# Editing a nanobody against pyruvate kinase

The target is pyruvate kinase from Enterobacteriaceae.

Target sequence, possibly a single domain: LPVSALTDKDRSDLDAALNAGVDWIAVSFVQRPEDVAEVKKIARGRASVMAKIEKPQAVARLGEIMEIADALMV

Starting nanobody, numbered sequentially along the chain: QVQLQESGGGLVQPGGSLRLSCAASGRTSSVNNSSWFRQAPGKEREFVAVAILDFTAIFYADSVQGRFTVSRDDAKNTVYLQMNSLKPEDTAVYYCAIKILDPGGFGELYWGQGTQVTVSS

Predicted structure:
Amino acid sequence: LPVSALTDKDRSDLDAALNAGVDWIAVSFVQRPEDVAEVKKIARGRASVMAKIEKPQAVARLGEIMEIADALMV
Amino acid sequence: QVQLQESGGGLVQPGGSLRLSCAASGRTSSVNNSSWFRQAPGKEREFVAVAILDFTAIFYADSVQGRFTVSRDDAKNTVYLQMNSLKPEDTAVYYCAIKILDPGGFGELYWGQGTQVTVSS
């Protein structure tokens, strides 16, 4: 069951944090590589993106996730 | 920078075991994760296992869960992949990779050259 990682408000909040100069974005509830890729696209090099590996669905596609994410966490 | 050298591959019968080694040299501080991938002829490289944050958590691909184990020897700066109950579908070139977080926080995977594992009867 696909679930969008971000709402419009979440995207606005993320962009504001990036403009304020945060160094890292941690993406929770990662299920698919697309969840990380969307955050990387919004960040556009302003911050490093860390993927939290907590869902079984993420483990099934972990190879793709770890190539996209700058780091992994648990 | 960092260099990774895999070893321990070879020819083994189904049901057999092999232990692969990944020796790291050069700069190896600030490692976020250590991983193993494999690539069979004609297929894309696929994930096998990863150890995250100084081996705090270890994840395995479903196809190897319960048969493969990742471990390390800190004194030798070496990561291992113990492969048990090997099957013909495990035949591939096995690569180790690490992700090092440089100052600035943008990690990149560093890859070894690979070691061939062949499982056939």

All structures and outcomes here are computed predictions, not laboratory measurements.

## Trial 1: K99Y

Does K99Y impair binding to the target?

Yes, predicted binding is impaired, so the starting design remains the parent, the design on which edits are made. The binder's Lys99, in CDR3, hydrogen-bonds to the backbone of target Met66 and Ala69 and rests against Asp70. With tyrosine, the binder cannot be placed reliably. A rigid ring probably cannot replace a flexible, charged side chain reaching for backbone oxygens.

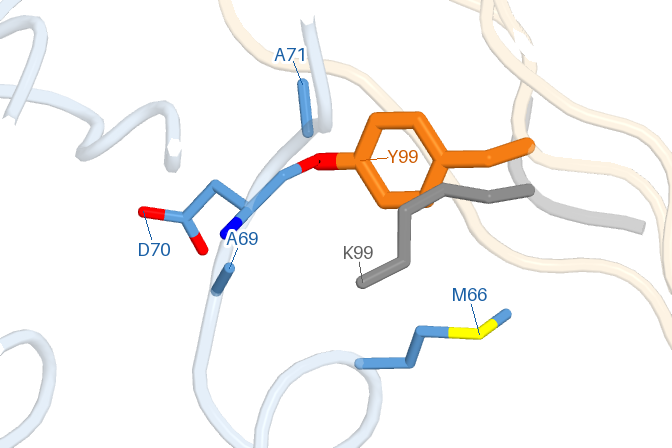
K99Y beside target Met66, Ala69, Asp70 and Ala71, with the old side chain gray, the new one orange and target residues blue. Only one of the repeated predictions is pictured each time, with dashes for its possible hydrogen bonds; the text goes by what most predictions agree on, which may be fewer bonds.

## Trial 2: N32V and N33K

Is it true that N32V with N33K would impair recognition of the target?

True, predicted recognition is greatly impaired, and the parent stays. In CDR1, Asn32 hydrogen-bonds to the target's Leu72 backbone and touches Ala71, while binder Asn33 grazes target Met66 and Leu72. The variant has no dependable bound structure. Valine's side chain cannot hydrogen-bond, and lysine brings charge near hydrophobic residues, so either could be responsible.

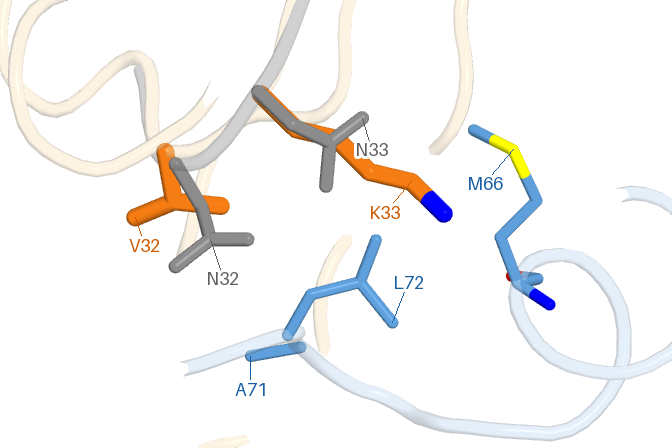
N32V and N33K laid onto the parent's pose, near target Met66, Ala71 and Leu72.

## Trial 3: L53G and A57S

Do L53G and A57S weaken the interaction?

No, the modelled interaction tightens, and both CDR2 edits are carried forward. Gly53 gives up leucine's contact with target Met73, while Ser57 lies against target Val74 as alanine did. The Met73 contact appears dispensable, but the contacts do not explain the gain.

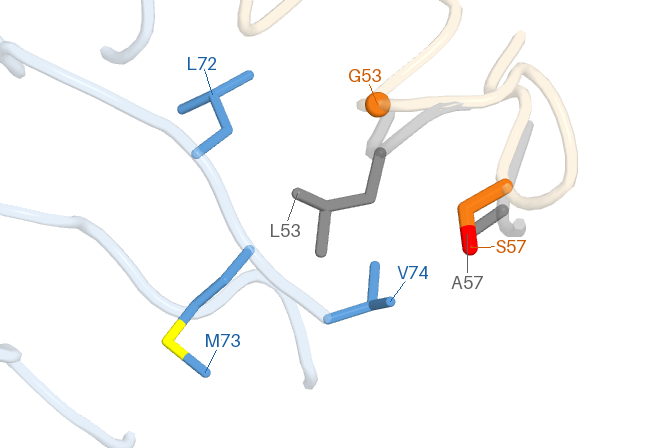
L53G and A57S near target Leu72, Met73 and Val74.

## Trial 4: N33A

Before N33A goes on the order sheet, does it hurt binding?

No, it is actually predicted to help, and Ala33 joins the parent. Asn33, which by now rests on target Leu72, gives way to a methyl group that only brushes Leu72 and Met66. Binder Phe47 also loses its contact with target Met66. Removing a polar amide from beside these hydrophobic residues may be the benefit.

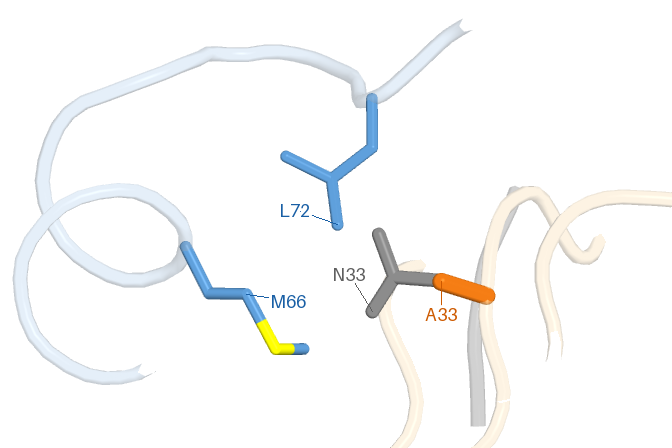
N33A beside target Met66 and Leu72.

## Trial 5: T56S

Suppose T56S is introduced. What happens to binding?

Little change is predicted, and the parent stays. Neither threonine nor serine at this CDR2 position keeps contact with the target, so the lost methyl group probably matters little.

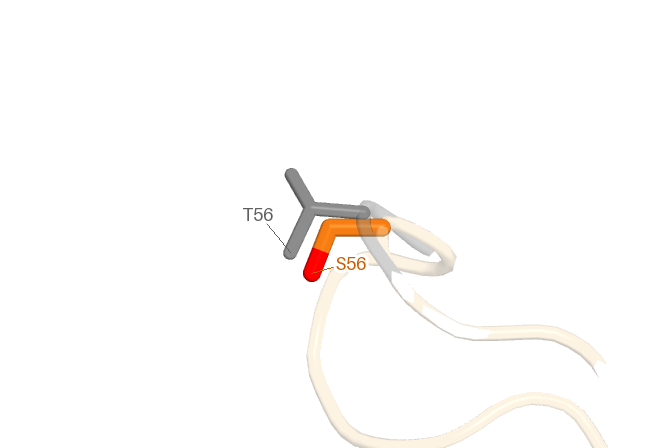
T56S, with no target residue close enough to draw.

## Trial 6: S35G, T56S and G104R

Do S35G, T56S and G104R together impair binding?

No, they improve predicted binding, and all three are kept. In CDR1, Ser35 sits against target Met66, which Gly35 hardly reaches. Binder Ser56 stays clear of the target, and Arg104 skims target Gly45 as well as the Ser48 that glycine grazed.

Elsewhere, binder Phe47, Leu109 and Trp111 gain contacts with target Val59, Met66 and Glu67, respectively. Glycine may give Met66 room to settle among its neighbors, although this trial does not isolate that edit.

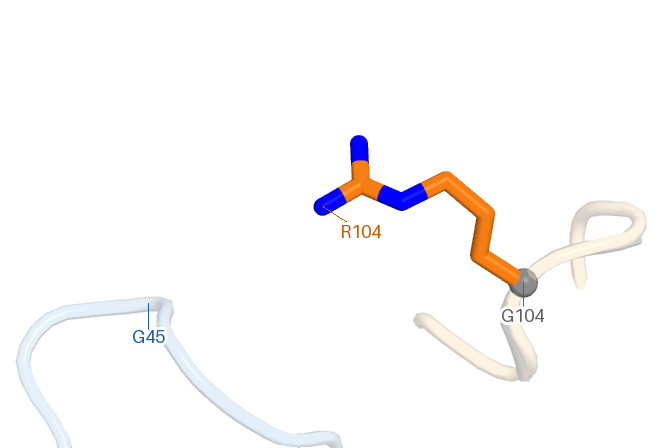
G104R near target Gly45.

## Trial 7: R104L

R104L would impair recognition of the target. True?

Not true; predicted recognition stays steady, and the parent keeps Arg104. Leucine loses the faint touch on target Gly45 and still grazes Ser48. This suggests that arginine's charge contributes little here.

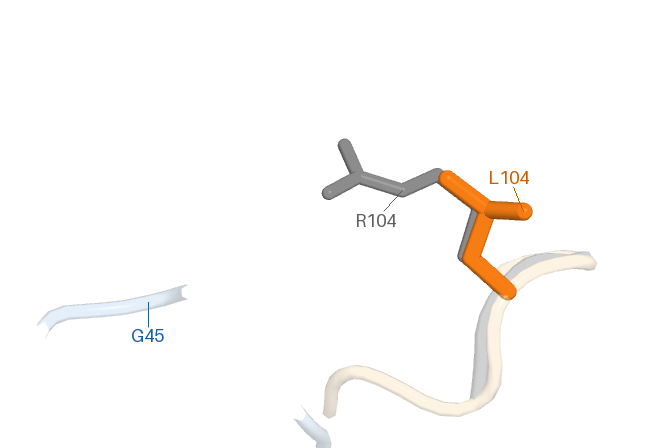
R104L near target Gly45.

## Trial 8: G35F

Does G35F weaken the interaction between binder and target?

Yes, it weakens the predicted interaction, so Gly35 stays. The ring presses on target Met66 and Leu72, where glycine only skimmed Met66. However, binder Phe47 loses target Val59 and Gly63, and binder Val50 loses target Leu62. The added bulk seems to prop the target's helix away from its other partners.

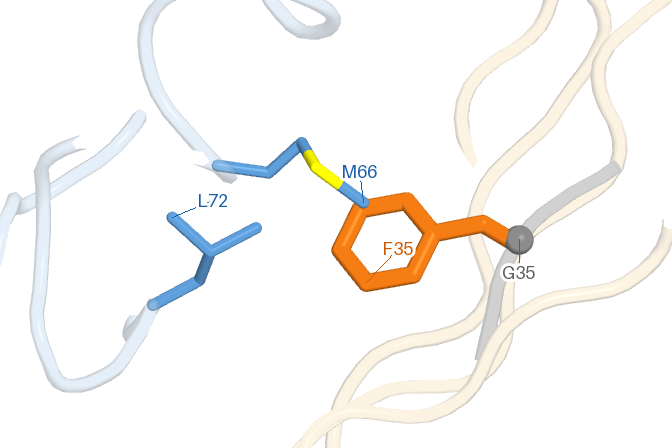
G35F beside target Met66 and Leu72.

## Trial 9: N32T, A33T and G35S

Before I order N32T, A33T and G35S together, do they hurt binding?

Yes, predicted binding suffers, and none is kept. Thr32 still touches target Ala71 but hydrogen-bonds to the backbone of Asp70 instead of Leu72. Binder Thr33 leans more firmly on target Leu72, and binder Ser35, like glycine, grazes target Met66.

New contacts form with target Trp24, Glu67 and Met73, but binder Phe47 loses target Val59, and binder Val50 and Lys99 stop resting on target Met66. The binder may sit less well on the helix, though no single edit can be blamed.

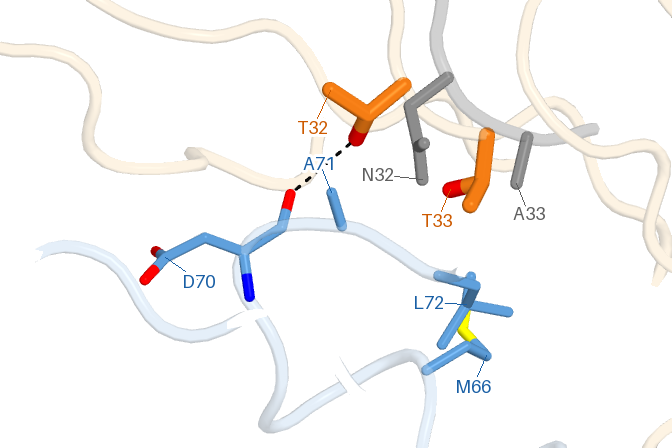
N32T and A33T near target Met66, Asp70, Ala71 and Leu72.

## Trial 10: S30N

What would happen to binding if S30N were introduced?

Hardly any change is expected, and the parent keeps Ser30. This CDR1 position makes no lasting target contact with either small polar side chain.

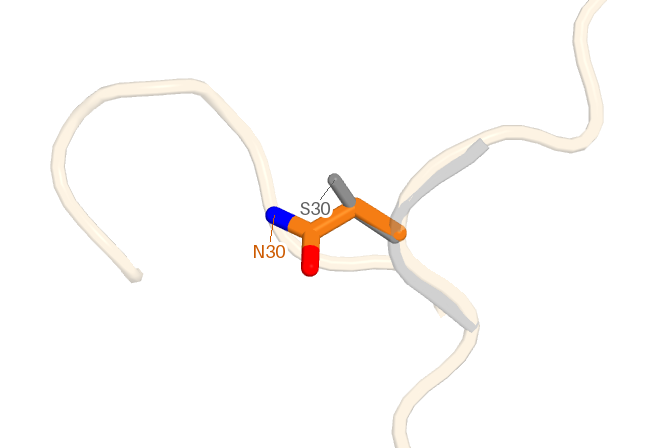
S30N, with no target residue near enough to show.

## Trial 11: S57V and L109V

Do S57V and L109V impair binding?

No; predicted binding is left intact, and the parent stays. Val57 meets target Val74 just as serine does. In CDR3, the shorter Val109 scarcely reaches target Met66 and Glu67, which leucine rests on. A backbone-to-backbone hydrogen bond appears between binder Gly107 and target Asp70, perhaps offsetting the loss.

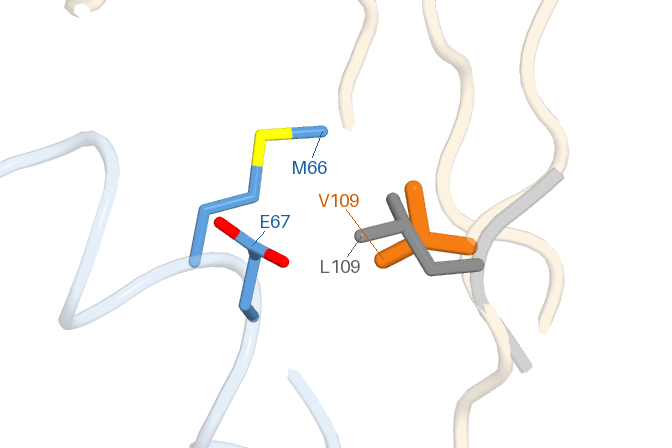
L109V beside target Met66 and Glu67.

## Trial 12: S34T and L109V

Is it true that S34T with L109V would impair recognition?

Not true; modelled recognition holds steady, and neither edit is kept. Binder position 34 only brushes target Met66 with either residue. Val109 again draws back from target Met66 and Glu67, while binder Gly107 gains the backbone bond to target Asp70 and binder Ala33 settles against Met66. Small adjustments seem to absorb the shorter side chain.

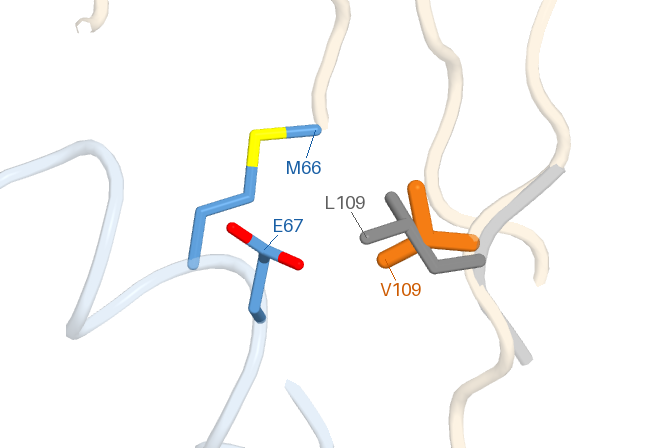
L109V with target Met66 and Glu67.

## Trial 13: S56T

Does S56T weaken the interaction?

No, the predicted interaction is essentially unaffected, and Ser56 stays. Neither residue holds on to the target. Together with trial 5, this suggests that T56S contributes little to the gain in trial 6.

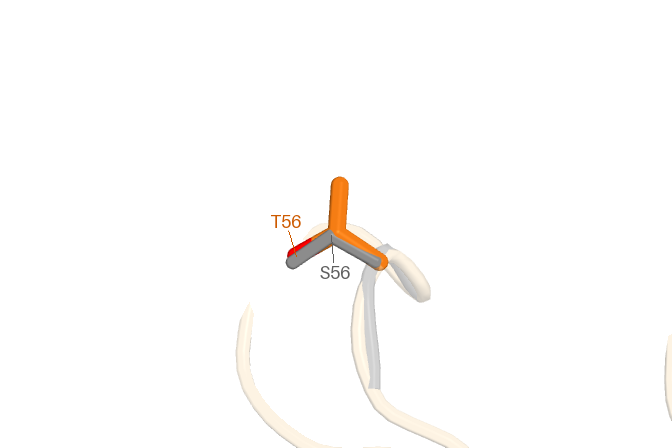
S56T, with no target residue within drawing range.

## Trial 14: S57N, K99H and L101I

Before S57N, K99H and L101I are ordered, do they hurt binding?

Yes, binding is predicted to suffer, and the parent stays. Asn57 and Ile101 preserve the contacts with target Val74 and Ala71, respectively. His99 keeps lysine's hydrogen bond to the target's Ala69 backbone but loses the one to Met66. Binder Phe47 also leaves target Gly63, and binder Phe106 leaves target Ala47 and Ser48. Histidine may lack lysine's flexible reach, which fits K99Y, but the other edits could contribute.

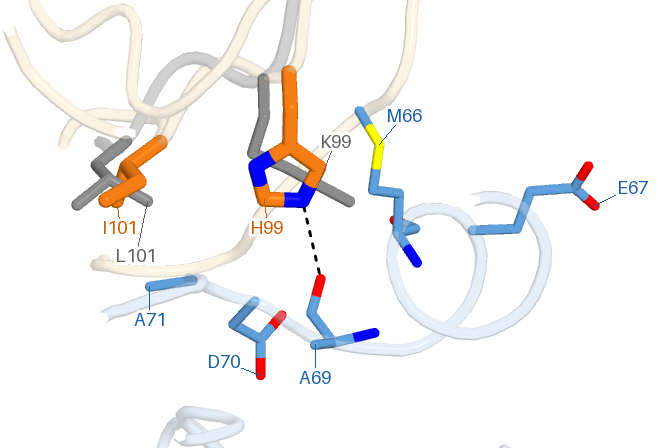
K99H and L101I near target Met66, Glu67, Ala69, Asp70 and Ala71.

## Trial 15: I98F

Suppose the binder carries I98F. What happens to binding?

The prediction is for little change, so Ile98 stays. Both side chains at this CDR3 position merely graze target Met66. Binder Phe47 loses target Val59, which suggests that this contact alone is not decisive.

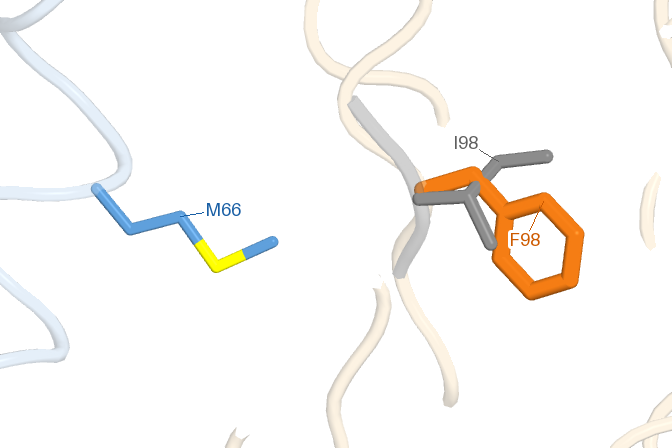
I98F near target Met66.

## Trial 16: G35A, I52Y and L101F

Do G35A, I52Y and L101F impair binding?

Yes, predicted binding is greatly impaired, and none is kept. Each larger residue touches more of the target. Ala35 rests on target Met66, Tyr52 extends from target Leu72 to Met73 and Val74, and Phe101 adds target Trp24 and Asp70 to Ala71. Yet binder Val50 loses target Met66, and binder Trp111 loses target Glu67. The combined bulk probably disturbs the fit against the helix.

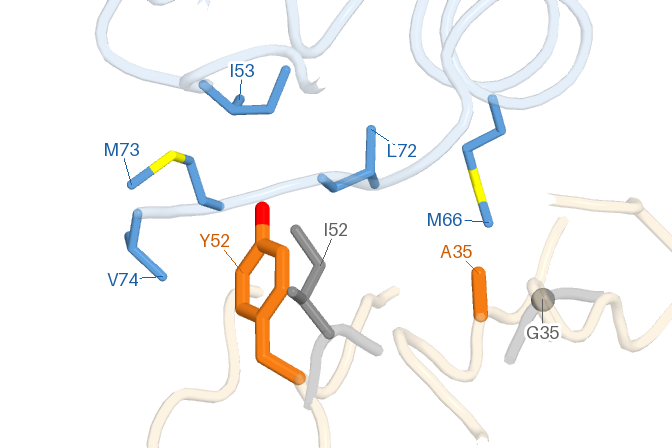
I52Y and G35A near target Ile53, Met66, Leu72, Met73 and Val74.

## Trial 17: G35I, L101V and F106Y

G35I, L101V and F106Y would impair recognition. True?

True, predicted recognition is far poorer, and the parent stays. Ile35 presses on target Met66, while Val101 touches target Trp24 instead of Ala71. Binder Phe106 lies across target Gly45, Ala47, Ser48 and Asp70, and tyrosine trades that packing for a hydrogen bond to the Gly45 backbone.

Binder Phe47, Val50 and Phe59 also lose target Gly63, Met66 and Leu62, respectively. Crowding at position 35 and a displaced ring are both plausible causes, and the trial cannot separate the edits.

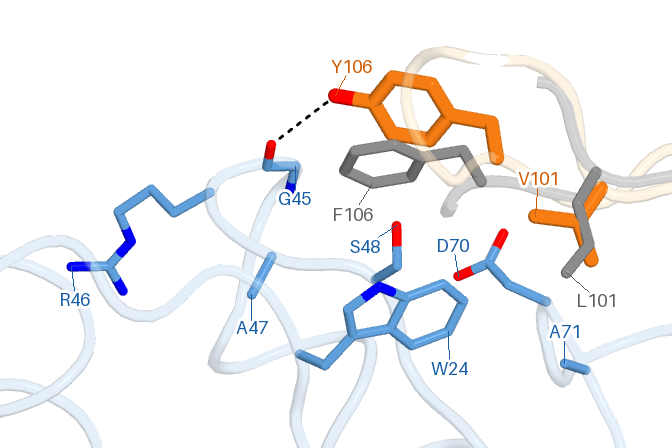
F106Y and L101V near target Trp24, Gly45, Ala47, Ser48, Asp70 and Ala71.

## The best design

The design from trial 6 is the best overall, with predicted binding far better than the start. It carries N33A, S35G, L53G, T56S, A57S and G104R.

Final sequence: QVQLQESGGGLVQPGGSLRLSCAASGRTSSVNASGWFRQAPGKEREFVAVAIGDFSSIFYADSVQGRFTVSRDDAKNTVYLQMNSLKPEDTAVYYCAIKILDPRGFGELYWGQGTQVTVSS

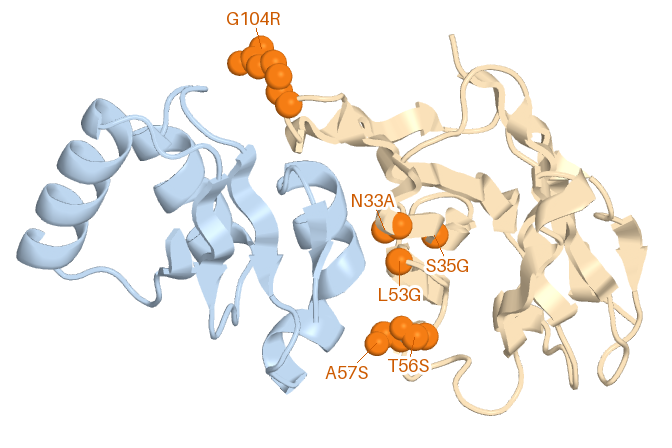
The final complex, with the target pale blue, the binder pale orange and the side chains that differ from the start as orange spheres.

## What does this target want from a binder?

The predictions favor a close hydrophobic fit against the target's helical surface of Val59, Leu62, Gly63 and Met66, supplied by binder Phe37, Phe47, Val50, Phe59 and Leu109. Alongside, target Glu67 meets binder Trp111 and forms a salt bridge with binder Arg45.

They also favor hydrogen bonds to exposed target backbone, from the side chains of binder Asn32 and Lys99 and the backbone of Gly105 and Gly107. Around these, binder Ile52, Leu101 and Phe106 provide nonpolar packing, although substitutions at those three positions are tested only in combination.

Near target Met66 and Leu72, small residues are preferred: alanine at binder position 33 and glycine at 35. Binder positions 30, 34, 56, 57, 98, 104 and 109 tolerate at least some change. The predictions argue against bulk at 35, a ring at 99, and combinations that replace Asn32 or Phe106. Extra contacts from a larger side chain are no guarantee of improvement, particularly when neighboring residues lose their hold on the helix.